# Reshaping a nanobody paratope against a DUF3572 family protein

The target is a DUF3572 family protein from Sphingomonas, and the binder is a nanobody.

Target sequence: MPVTTPTDAVSLGLIALATAVSDERRARRFLNLTGIGTEELRARAADPAILAALIRFLEAFEPDLVEVAGEIGVKPDELVAARRALEEAEQQ

Starting nanobody sequence: QVQLQESGGGSVQPGGSLTLSCAASGYTDRVELMGWFRQAPGKENEGVAAIFPSLDSITYADSVKGRFTISRDNAKDTVYLRMNSLKPEDTAIYYCASVVKDYSTGRTKAYWGQGTQVTVSS

A model of the two together, with the target as the first chain:
């Protein structure tokens, strides 16, 4: 089997975003809790700040983090590592 | 079981154009993401372009904005990447990926294609 998931934090964040918002209730909660509008999300989905916010949202409710990680085929720790990398990119 | 097959790769000179296609086979329920990723020799895999149908969103890596266009045929399970003004740094294996929600089980899975080589050389 070829590559299962990308090692790049932005790529992993994009896959995680798609997986997380496939649940409509979770998607609404994400947008409501973060204050990110649908137009902003459309325009900035690849922005490290948006992707980091998505993963932080999953970390705040572990069942979501575990479910999304499992559906992607990665460990939850890999999502957390991606979030840290995305946040470091923001701070610089 | 969804399978993704890329096609359209090849060799071109700098400034040239190529269009990649990604055809899904098998019955597909709701597609949450169709995207193109690439891996150049000695580099990490990176996202190139993606469509998020449920968000009505299309995104591009900064390095390809204005040169690449991703599109989807609504009547088919096919996504395209039109690549114009190709540069040597675009040389990579290009992979199609999708995230699909299966309505019957409620589960979401990520699928990856086998890859297609794009080579841009003078």
């Amino acid at each position: 089997m070829p590559v299962t998931t990308p090692t790049d934090a932005v790529s992993l964040g994009l896959i995680a975003l798609a997986t997380a918002v496939s649940d409509e209730r979770r998607a609404r909660r994400f947008l409501n809790l973060t204050g990110i509008g649908t137009e902003e999300l459309r325009a900035r989905a690849a922005d490290p700040a948006i992707l980091a916010a998505l993963i932080r949202f999953l970390e705040a409710f572990e069942p979501d983090l575990v479910e999304v990680a499992g559906e992607i085929g990665v460990k939850p720790d890999e999502l957390v590592a991606a979030r840290r990398a995305l946040e470091e990119a923001e701070q610089q | 079981q969804v399978q993704l097959q890329e096609s359209g790769g090849g060799s071109v000179q700098p400034g040239g154009s190529l269009t990649l296609s990604c055809a899904a086979s098998g019955y597909t329920d709701r597609v949450e993401l169709m995207g193109w990723f690439r891996q150049a020799p000695g580099k990490e895999n990176e996202g190139v372009a993606a469509i998020f149908p449920s968000l009505d969103s299309i995104t591009y890596a900064d390095s390809v904005k204005g040169r690449f266009t991703i599109s989807r045929d609504n009547a088919k399970d096919t996504v395209y990447l039109r690549m114009n003004s190709l540069k040597p740094e675009d040389t990579a294996i290009y992979y199609c990926a999708s995230v699909v929600k299966d309505y019957s089980t409620g589960r979401t899975k990520a699928y990856w294609g086998q890859g297609t080589q794009v080579t841009v050389s003078s």

Every structure and every binding outcome below was computed, not measured, and any of them may be mistaken. Residues are numbered sequentially along each chain, not by an antibody scheme.

## CDR2 and the tip of CDR3

The first variant carried three replacements in the nanobody's CDR2: F52W, D56F and S57N. Its predicted affinity was far lower, so the working design kept F52, D56 and S57. In that design, F52 lay against the target's L14, L17 and A18. D56 made a backbone hydrogen bond to R42, while the side chain of S57 bonded to the backbone of R42. The variant could not be placed reliably on the target, so its new contacts are unknown. Tryptophan's extra bulk may have been hard to fit beside L14 and A18, but three changes at once leave the cause open.

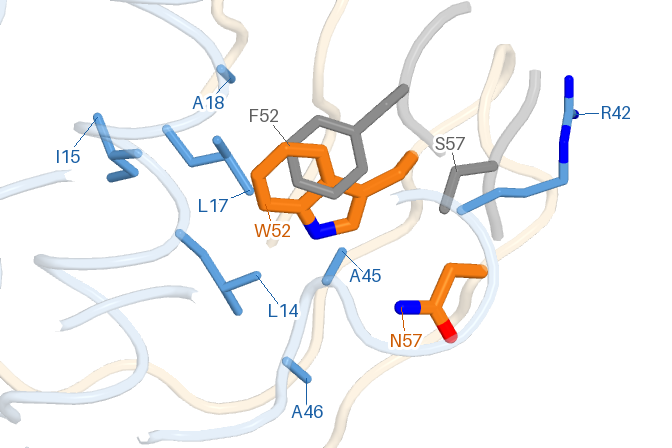
The replacements F52W and S57N near target residues L14, A18 and R42, with the old side chains in gray, the new ones in orange and the target's residues in blue. These views use one predicted model apiece and draw its polar contacts as dashes; a bond that most other predictions lack is treated as absent in the text.

The next variant had a single replacement in CDR3, T108N. It was a far poorer predicted binder, and T108 stayed. T108 had touched the target's T19 and E71 and formed a hydrogen bond to S22. No trustworthy placement emerged for N108. Asparagine is polar too, but larger, so the space here may suit only a small side chain.

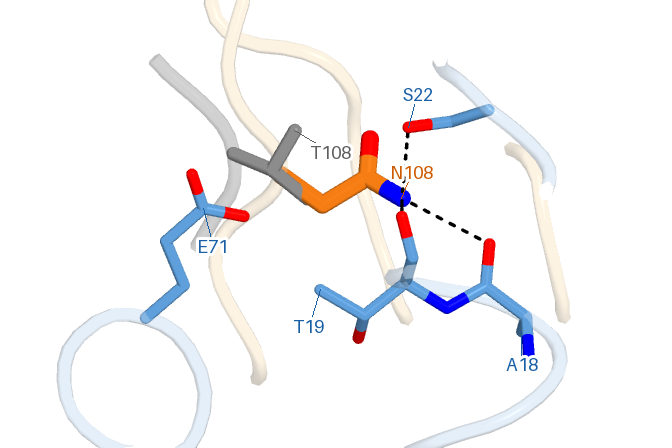
The replacement T108N near target residues T19, S22 and E71.

Back in CDR2, S57V was tried alone. The variant is expected to be a weaker binder, and the serine was retained. S57 used its side chain to hydrogen-bond to the backbone of the target's R42, and also rested against that residue. The modelled position of V57 was too uncertain to interpret. Valine has no group that can form such a bond, which probably explains at least part of the loss.

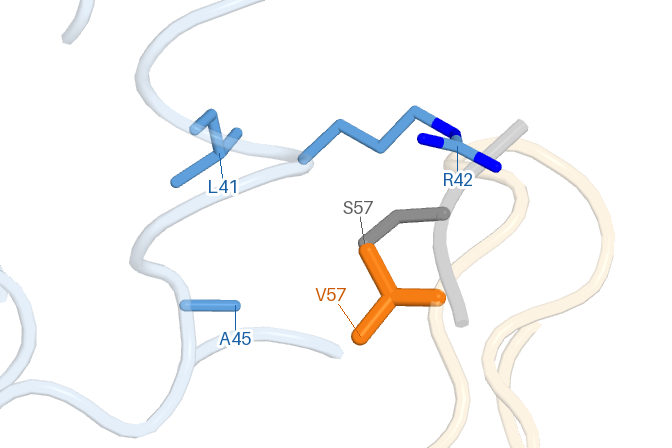
The replacement S57V near target residues L41, R42 and A45.

Another variant combined S54T and T59P in CDR2 with T108N in CDR3. It brought a predicted loss, and none of the three was adopted. S54 had only grazed the target's V21, T59 sat against A45 and A46, and T108 held its contacts with T19, S22 and E71. The model gave no dependable view of the replacements. T108N had already done badly alone, so it may have contributed here; the shares of S54T and T59P cannot be separated.

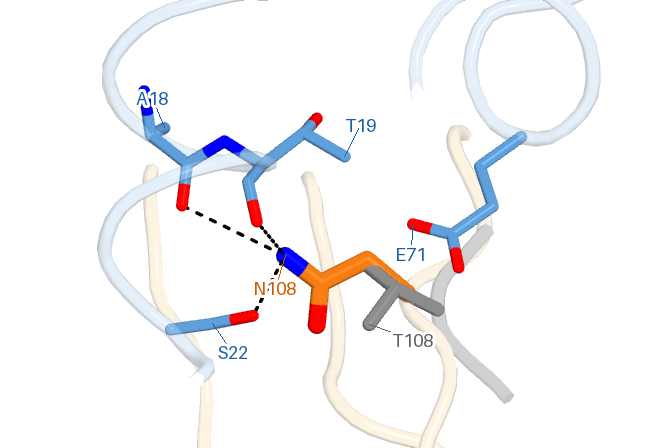
The replacement T108N, from the variant that also carried S54T and T59P, near target residues T19, S22 and E71.

D56F was then tested by itself. Predicted affinity was essentially unchanged, and with no gain to keep, D56 remained. The aspartate's backbone hydrogen bond to the target's R42 disappeared, and F56 instead lay against R42. Farther away, the nanobody's W112 lost its hydrogen bond to the backbone of T4. An aromatic ring can sit well against an arginine side chain, which may have offset what was lost.

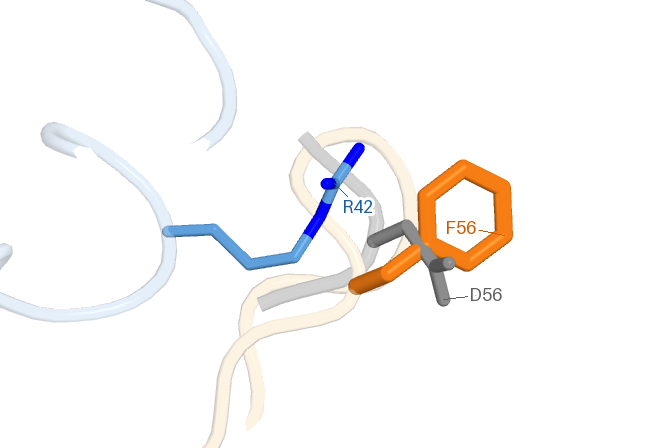
The replacement D56F beside target residue R42.

## CDR1, CDR2 and CDR3 side by side

In CDR1, the variant L33I swapped one hydrophobic residue for another of equal size. It is expected to be a far weaker binder, so L33 stayed. The leucine had nestled against the target's L14 and A18, but I33 could not be positioned with confidence. Since the two side chains differ only in where they branch, shape probably matters here as well as greasiness.

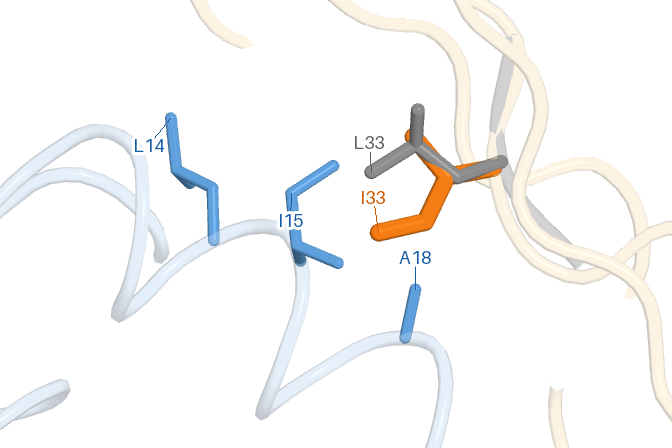
The replacement L33I, laid onto the earlier design's pose, near target residues L14, I15 and A18.

Position 108 in CDR3 came up again with T108Y. This was a large predicted loss, and the threonine was kept. Its contacts with the target's T19 and E71 and its hydrogen bond to S22 had no reliable counterpart in the variant. Tyrosine does carry a hydroxyl group, but it is much bulkier than threonine, so crowding is a likely cause.

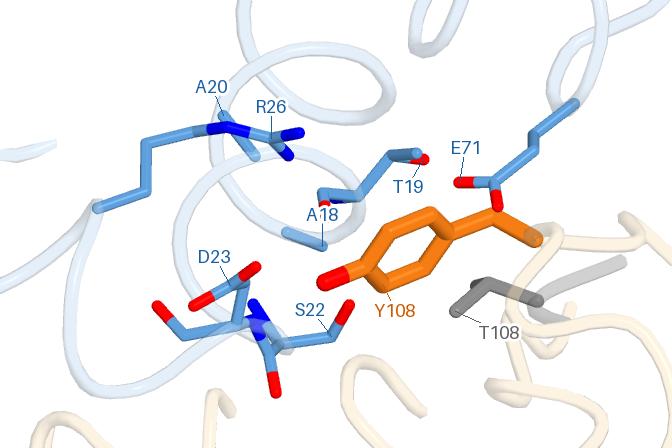
The replacement T108Y, laid onto the earlier design's pose, near target residues T19, S22 and E71.

The following variant joined L55D in CDR2 to K101R and R107S in CDR3. Predicted affinity was far lower, and all three original residues stayed. L55 had rested on the target's L41 and made a backbone hydrogen bond to R42. The side chain of K101 bonded to the backbone of S22, and R107 came only marginally close to E71. How the replacements sat remained unresolved. Aspartate puts a charge where leucine had met a hydrophobic neighbor, a plausible but unisolated part of the loss.

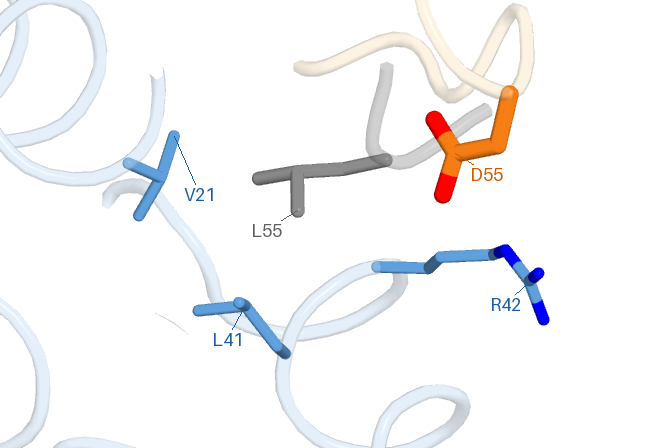
The replacement L55D, laid onto the earlier design's pose, near target residues V21, L41 and R42.

Three CDR2 positions changed together in the next variant: L55F, D56L and T59K. It was a far poorer predicted binder, and the working design was left alone. Before the change, L55 touched the target's L41, L55 and D56 each made a backbone hydrogen bond to R42, and T59 lay against A45 and A46. No usable pose showed what replaced these contacts. Lysine's charge is a poor match for two alanines, though the combination hides which replacement mattered most.

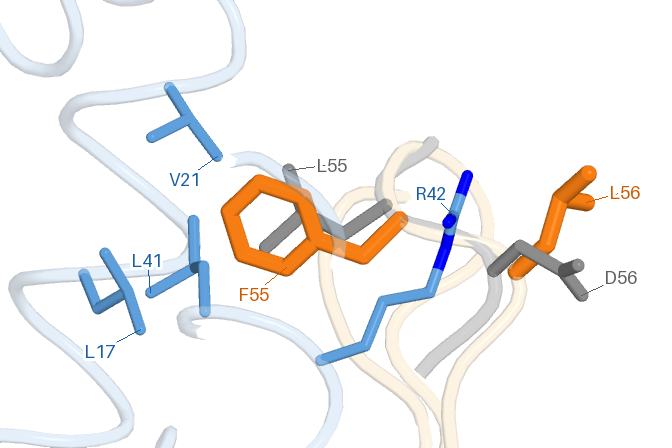
The replacements L55F and D56L, laid onto the earlier design's pose, near target residues L17, V21, L41 and R42.

T108K put a positive charge in CDR3, close to the target's acidic E71. The variant is expected to bind far more weakly, and T108 was retained. The threonine's contacts with T19 and E71 and its bond to S22 were the reference, but the lysine's own position was not settled. Opposite charges attract, yet lysine is also much longer than threonine, and its size may have outweighed that benefit.

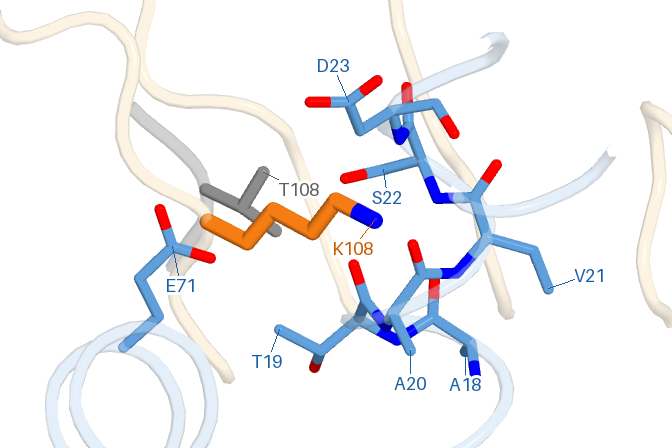
The replacement T108K, laid onto the earlier design's pose, near target residues T19, S22 and E71.

Another CDR2 variant combined L55I, D56S and S57L. It showed a large predicted loss, so L55, D56 and S57 all remained. These residues had supplied the contact with the target's L41 and the hydrogen bonds to R42. The variant's placement was again too doubtful to compare. Like valine, leucine at 57 cannot replace serine's side-chain hydrogen bond, which may have hurt, although the other two changes could have contributed.

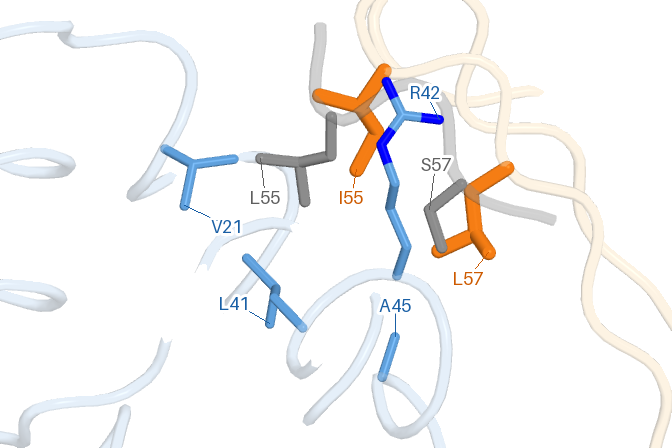
The replacements S57L and L55I near target residues V21, L41, R42 and A45.

The next variant paired S54N in CDR2 with V99L and A110L in CDR3. It brought a large predicted gain, and all three replacements were carried forward. V99 had met the target's I15 and A18; L99 met A18 and T19 instead. A110 had no steady contact, whereas L110 reached I15. N54 made none. N45 and G47 gained backbone hydrogen bonds to D8, while F52 lost L17, T59 lost A45 and W112 lost its bond to T4. The added hydrophobic surface in CDR3 may explain the gain, but no replacement was tested alone.

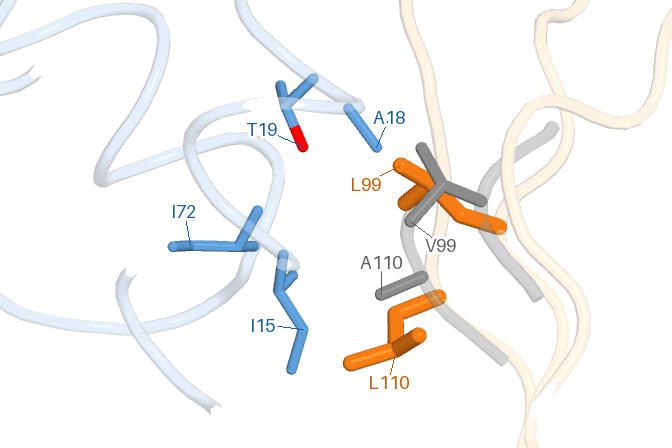
The replacements V99L and A110L near target residues I15, A18, T19 and I72.

## CDR1 and the center of CDR2

E32N was then tried in CDR1. Predicted affinity was lower, and E32 stayed. The glutamate had rested against the target's S22, while N32 only skimmed A18 and S22. Elsewhere the changes were mixed: E44 gained a hydrogen bond to T7, L55 met V21 and W112 met P6, but N45 lost its backbone bond with D8, K101 its contact with S22 and R107 its contact with E71. Asparagine is shorter than glutamate, so reduced reach may account for the weaker local contact.

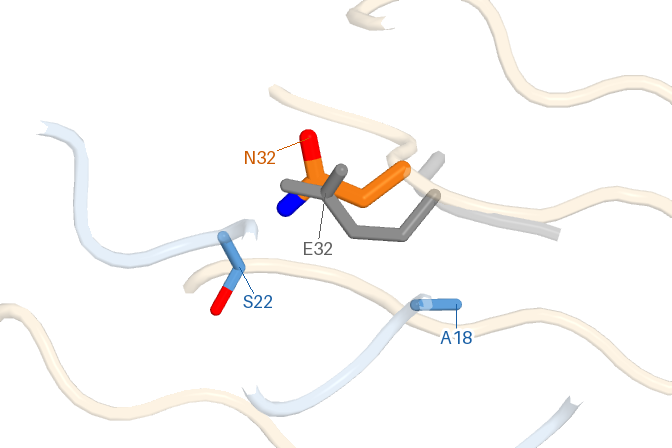
The replacement E32N near target residues A18 and S22.

At the center of CDR2, F52D replaced an aromatic residue with a charged one. It was a far poorer predicted binder, and F52 remained. The phenylalanine had been in contact with the target's L14 and A18. D52 had no dependable placement, but a negative charge is a poor partner for these hydrophobic residues, which likely explains the result.

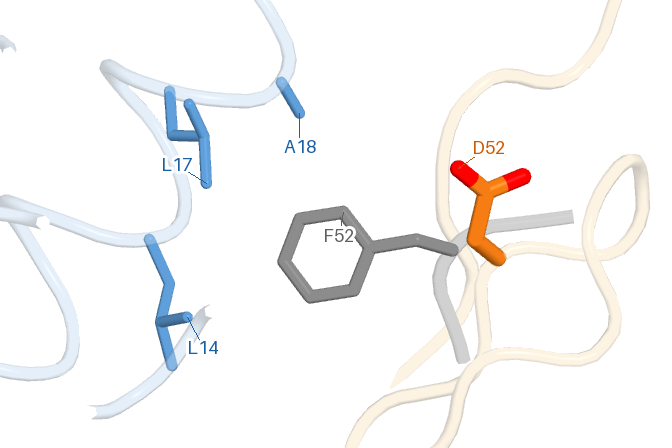
The replacement F52D, laid onto the earlier design's pose, near target residues L14, L17 and A18.

F52L kept the same position hydrophobic but made it smaller. This variant is expected to be a stronger binder, and L52 joined the working design. L52 held on to the target's L14 but gave up A18. Nearby, F37 exchanged S11 for P6, while N45 lost its backbone bond with D8, gained a side-chain hydrogen bond to the backbone of T4 and touched P6. Perhaps the smaller side chain let the neighboring framework settle better.

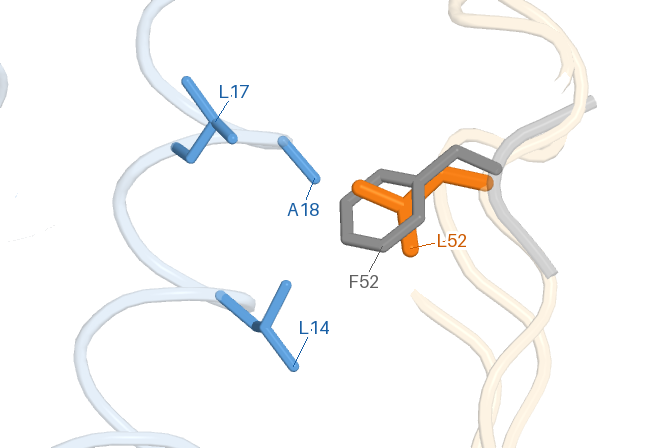
The replacement F52L near target residues L14, L17 and A18.

## The body of CDR3

One CDR3 variant combined L99I, R107Y and L110F. Predicted affinity was far lower, and none was kept. I99 moved from the target's A18 and T19 to I15, and F110 touched I15 more firmly than L110 had. Y107 stayed against E71 but lost the salt bridge made by R107. T108 gained T19, while L33 lost I15 and L52 lost L14. Tyrosine's lack of charge explains the missing salt bridge, though probably not the whole result.

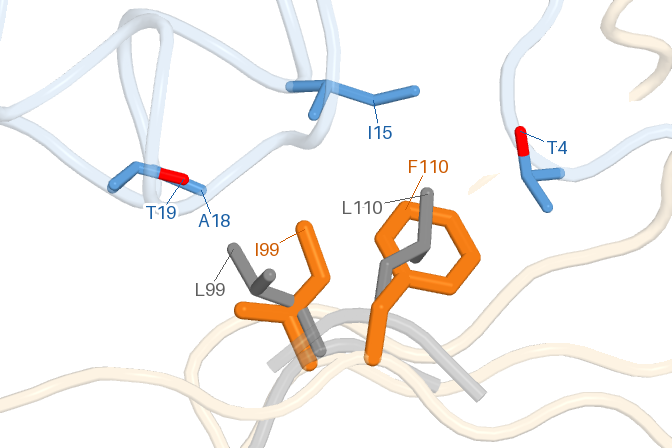
The replacements L99I and L110F near target residues T4, I15, A18 and T19.

L99A shortened a single CDR3 side chain. It produced a large predicted loss, so L99 stayed. The leucine had covered the target's A18 and T19; A99 had no steady contact. T108 lost both its hydrogen bonds to E71, gaining one to S22 and a contact with T19, while F37 gained S11 and Y95 lost V3. Alanine is probably too small to fill the space that leucine had occupied.

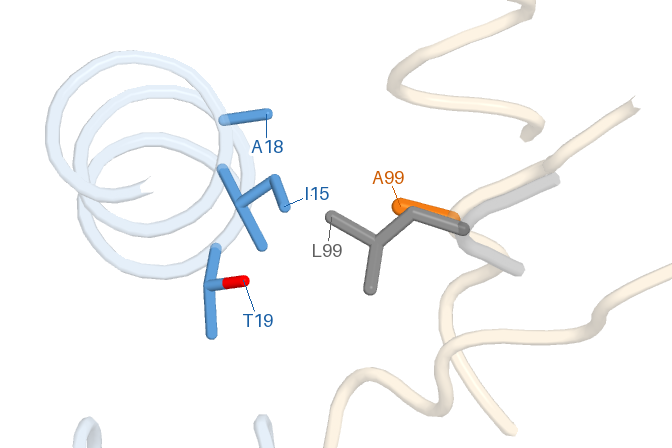
The replacement L99A near target residues I15, A18 and T19.

The last variant joined D56W in CDR2 to L99I and T108K in CDR3. It is expected to be a far weaker binder, and the working design was unchanged. W56 scarcely met the target's R42, and I99 again shifted from A18 and T19 to I15. K108 formed a salt bridge with E71 and a hydrogen bond to S22, but F37 lost P6, and N45 and K101 lost their hydrogen bonds to the backbones of T4 and S22. The new charge pairing apparently did not make up for the rest.

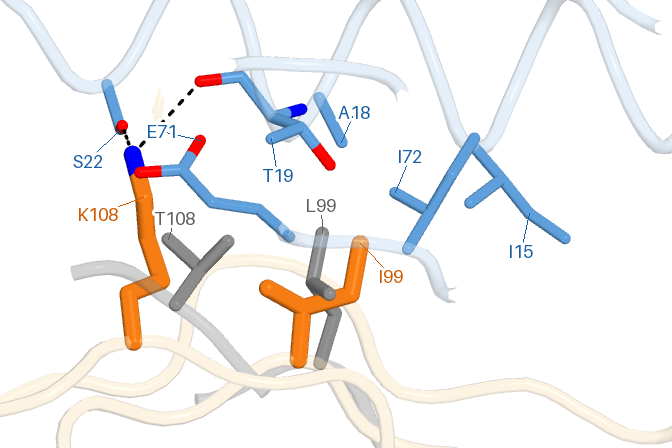
The replacements T108K and L99I near target residues I15, A18, T19, S22 and E71.

## The finished interface

The best design overall was therefore the starting nanobody with S54N, V99L, A110L and F52L, and it is expected to bind far more strongly than the start.

Final nanobody sequence: QVQLQESGGGSVQPGGSLTLSCAASGYTDRVELMGWFRQAPGKENEGVAAILPNLDSITYADSVKGRFTISRDNAKDTVYLRMNSLKPEDTAIYYCASLVKDYSTGRTKLYWGQGTQVTVSS

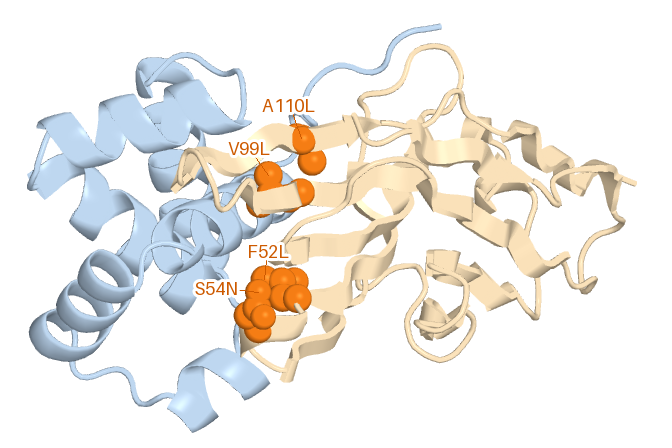
The whole final complex, with the target in pale blue, the nanobody in pale orange and the side chains that differ from the start as orange spheres.

## What this target wants from a binder

The predictions favor a hydrophobic center. Against the target's L14, I15, A18 and T19, leucine is the preferred choice at positions 33, 52 and 99. At 33, even isoleucine was predicted to be much worse. At 52, leucine beat phenylalanine and aspartate fared badly. At 99, alanine was too small, while isoleucine failed only in company with other changes. Leucine at 110 arrived with a successful group, so its own value is unproven.

Around this center, polar residues need the right size. Position 108 favors threonine, near T19, S22 and E71: asparagine, tyrosine and lysine each did far worse alone. Position 57 favors serine, whose side chain can bond to the backbone of R42; valine cannot. Glutamate is preferred to asparagine at 32, beside S22. R107 offers a salt bridge to E71 and K101 a bond to the backbone of S22, though their replacements were tested only in groups.

Position 56 looks more forgiving, since phenylalanine alone made no real difference. L55 and T59 are best left in place for now, because every change there came in a losing combination. Above all, the predictions advise against putting charge into the hydrophobic center, crowding position 108, or counting on a new salt bridge to rescue a poor fit.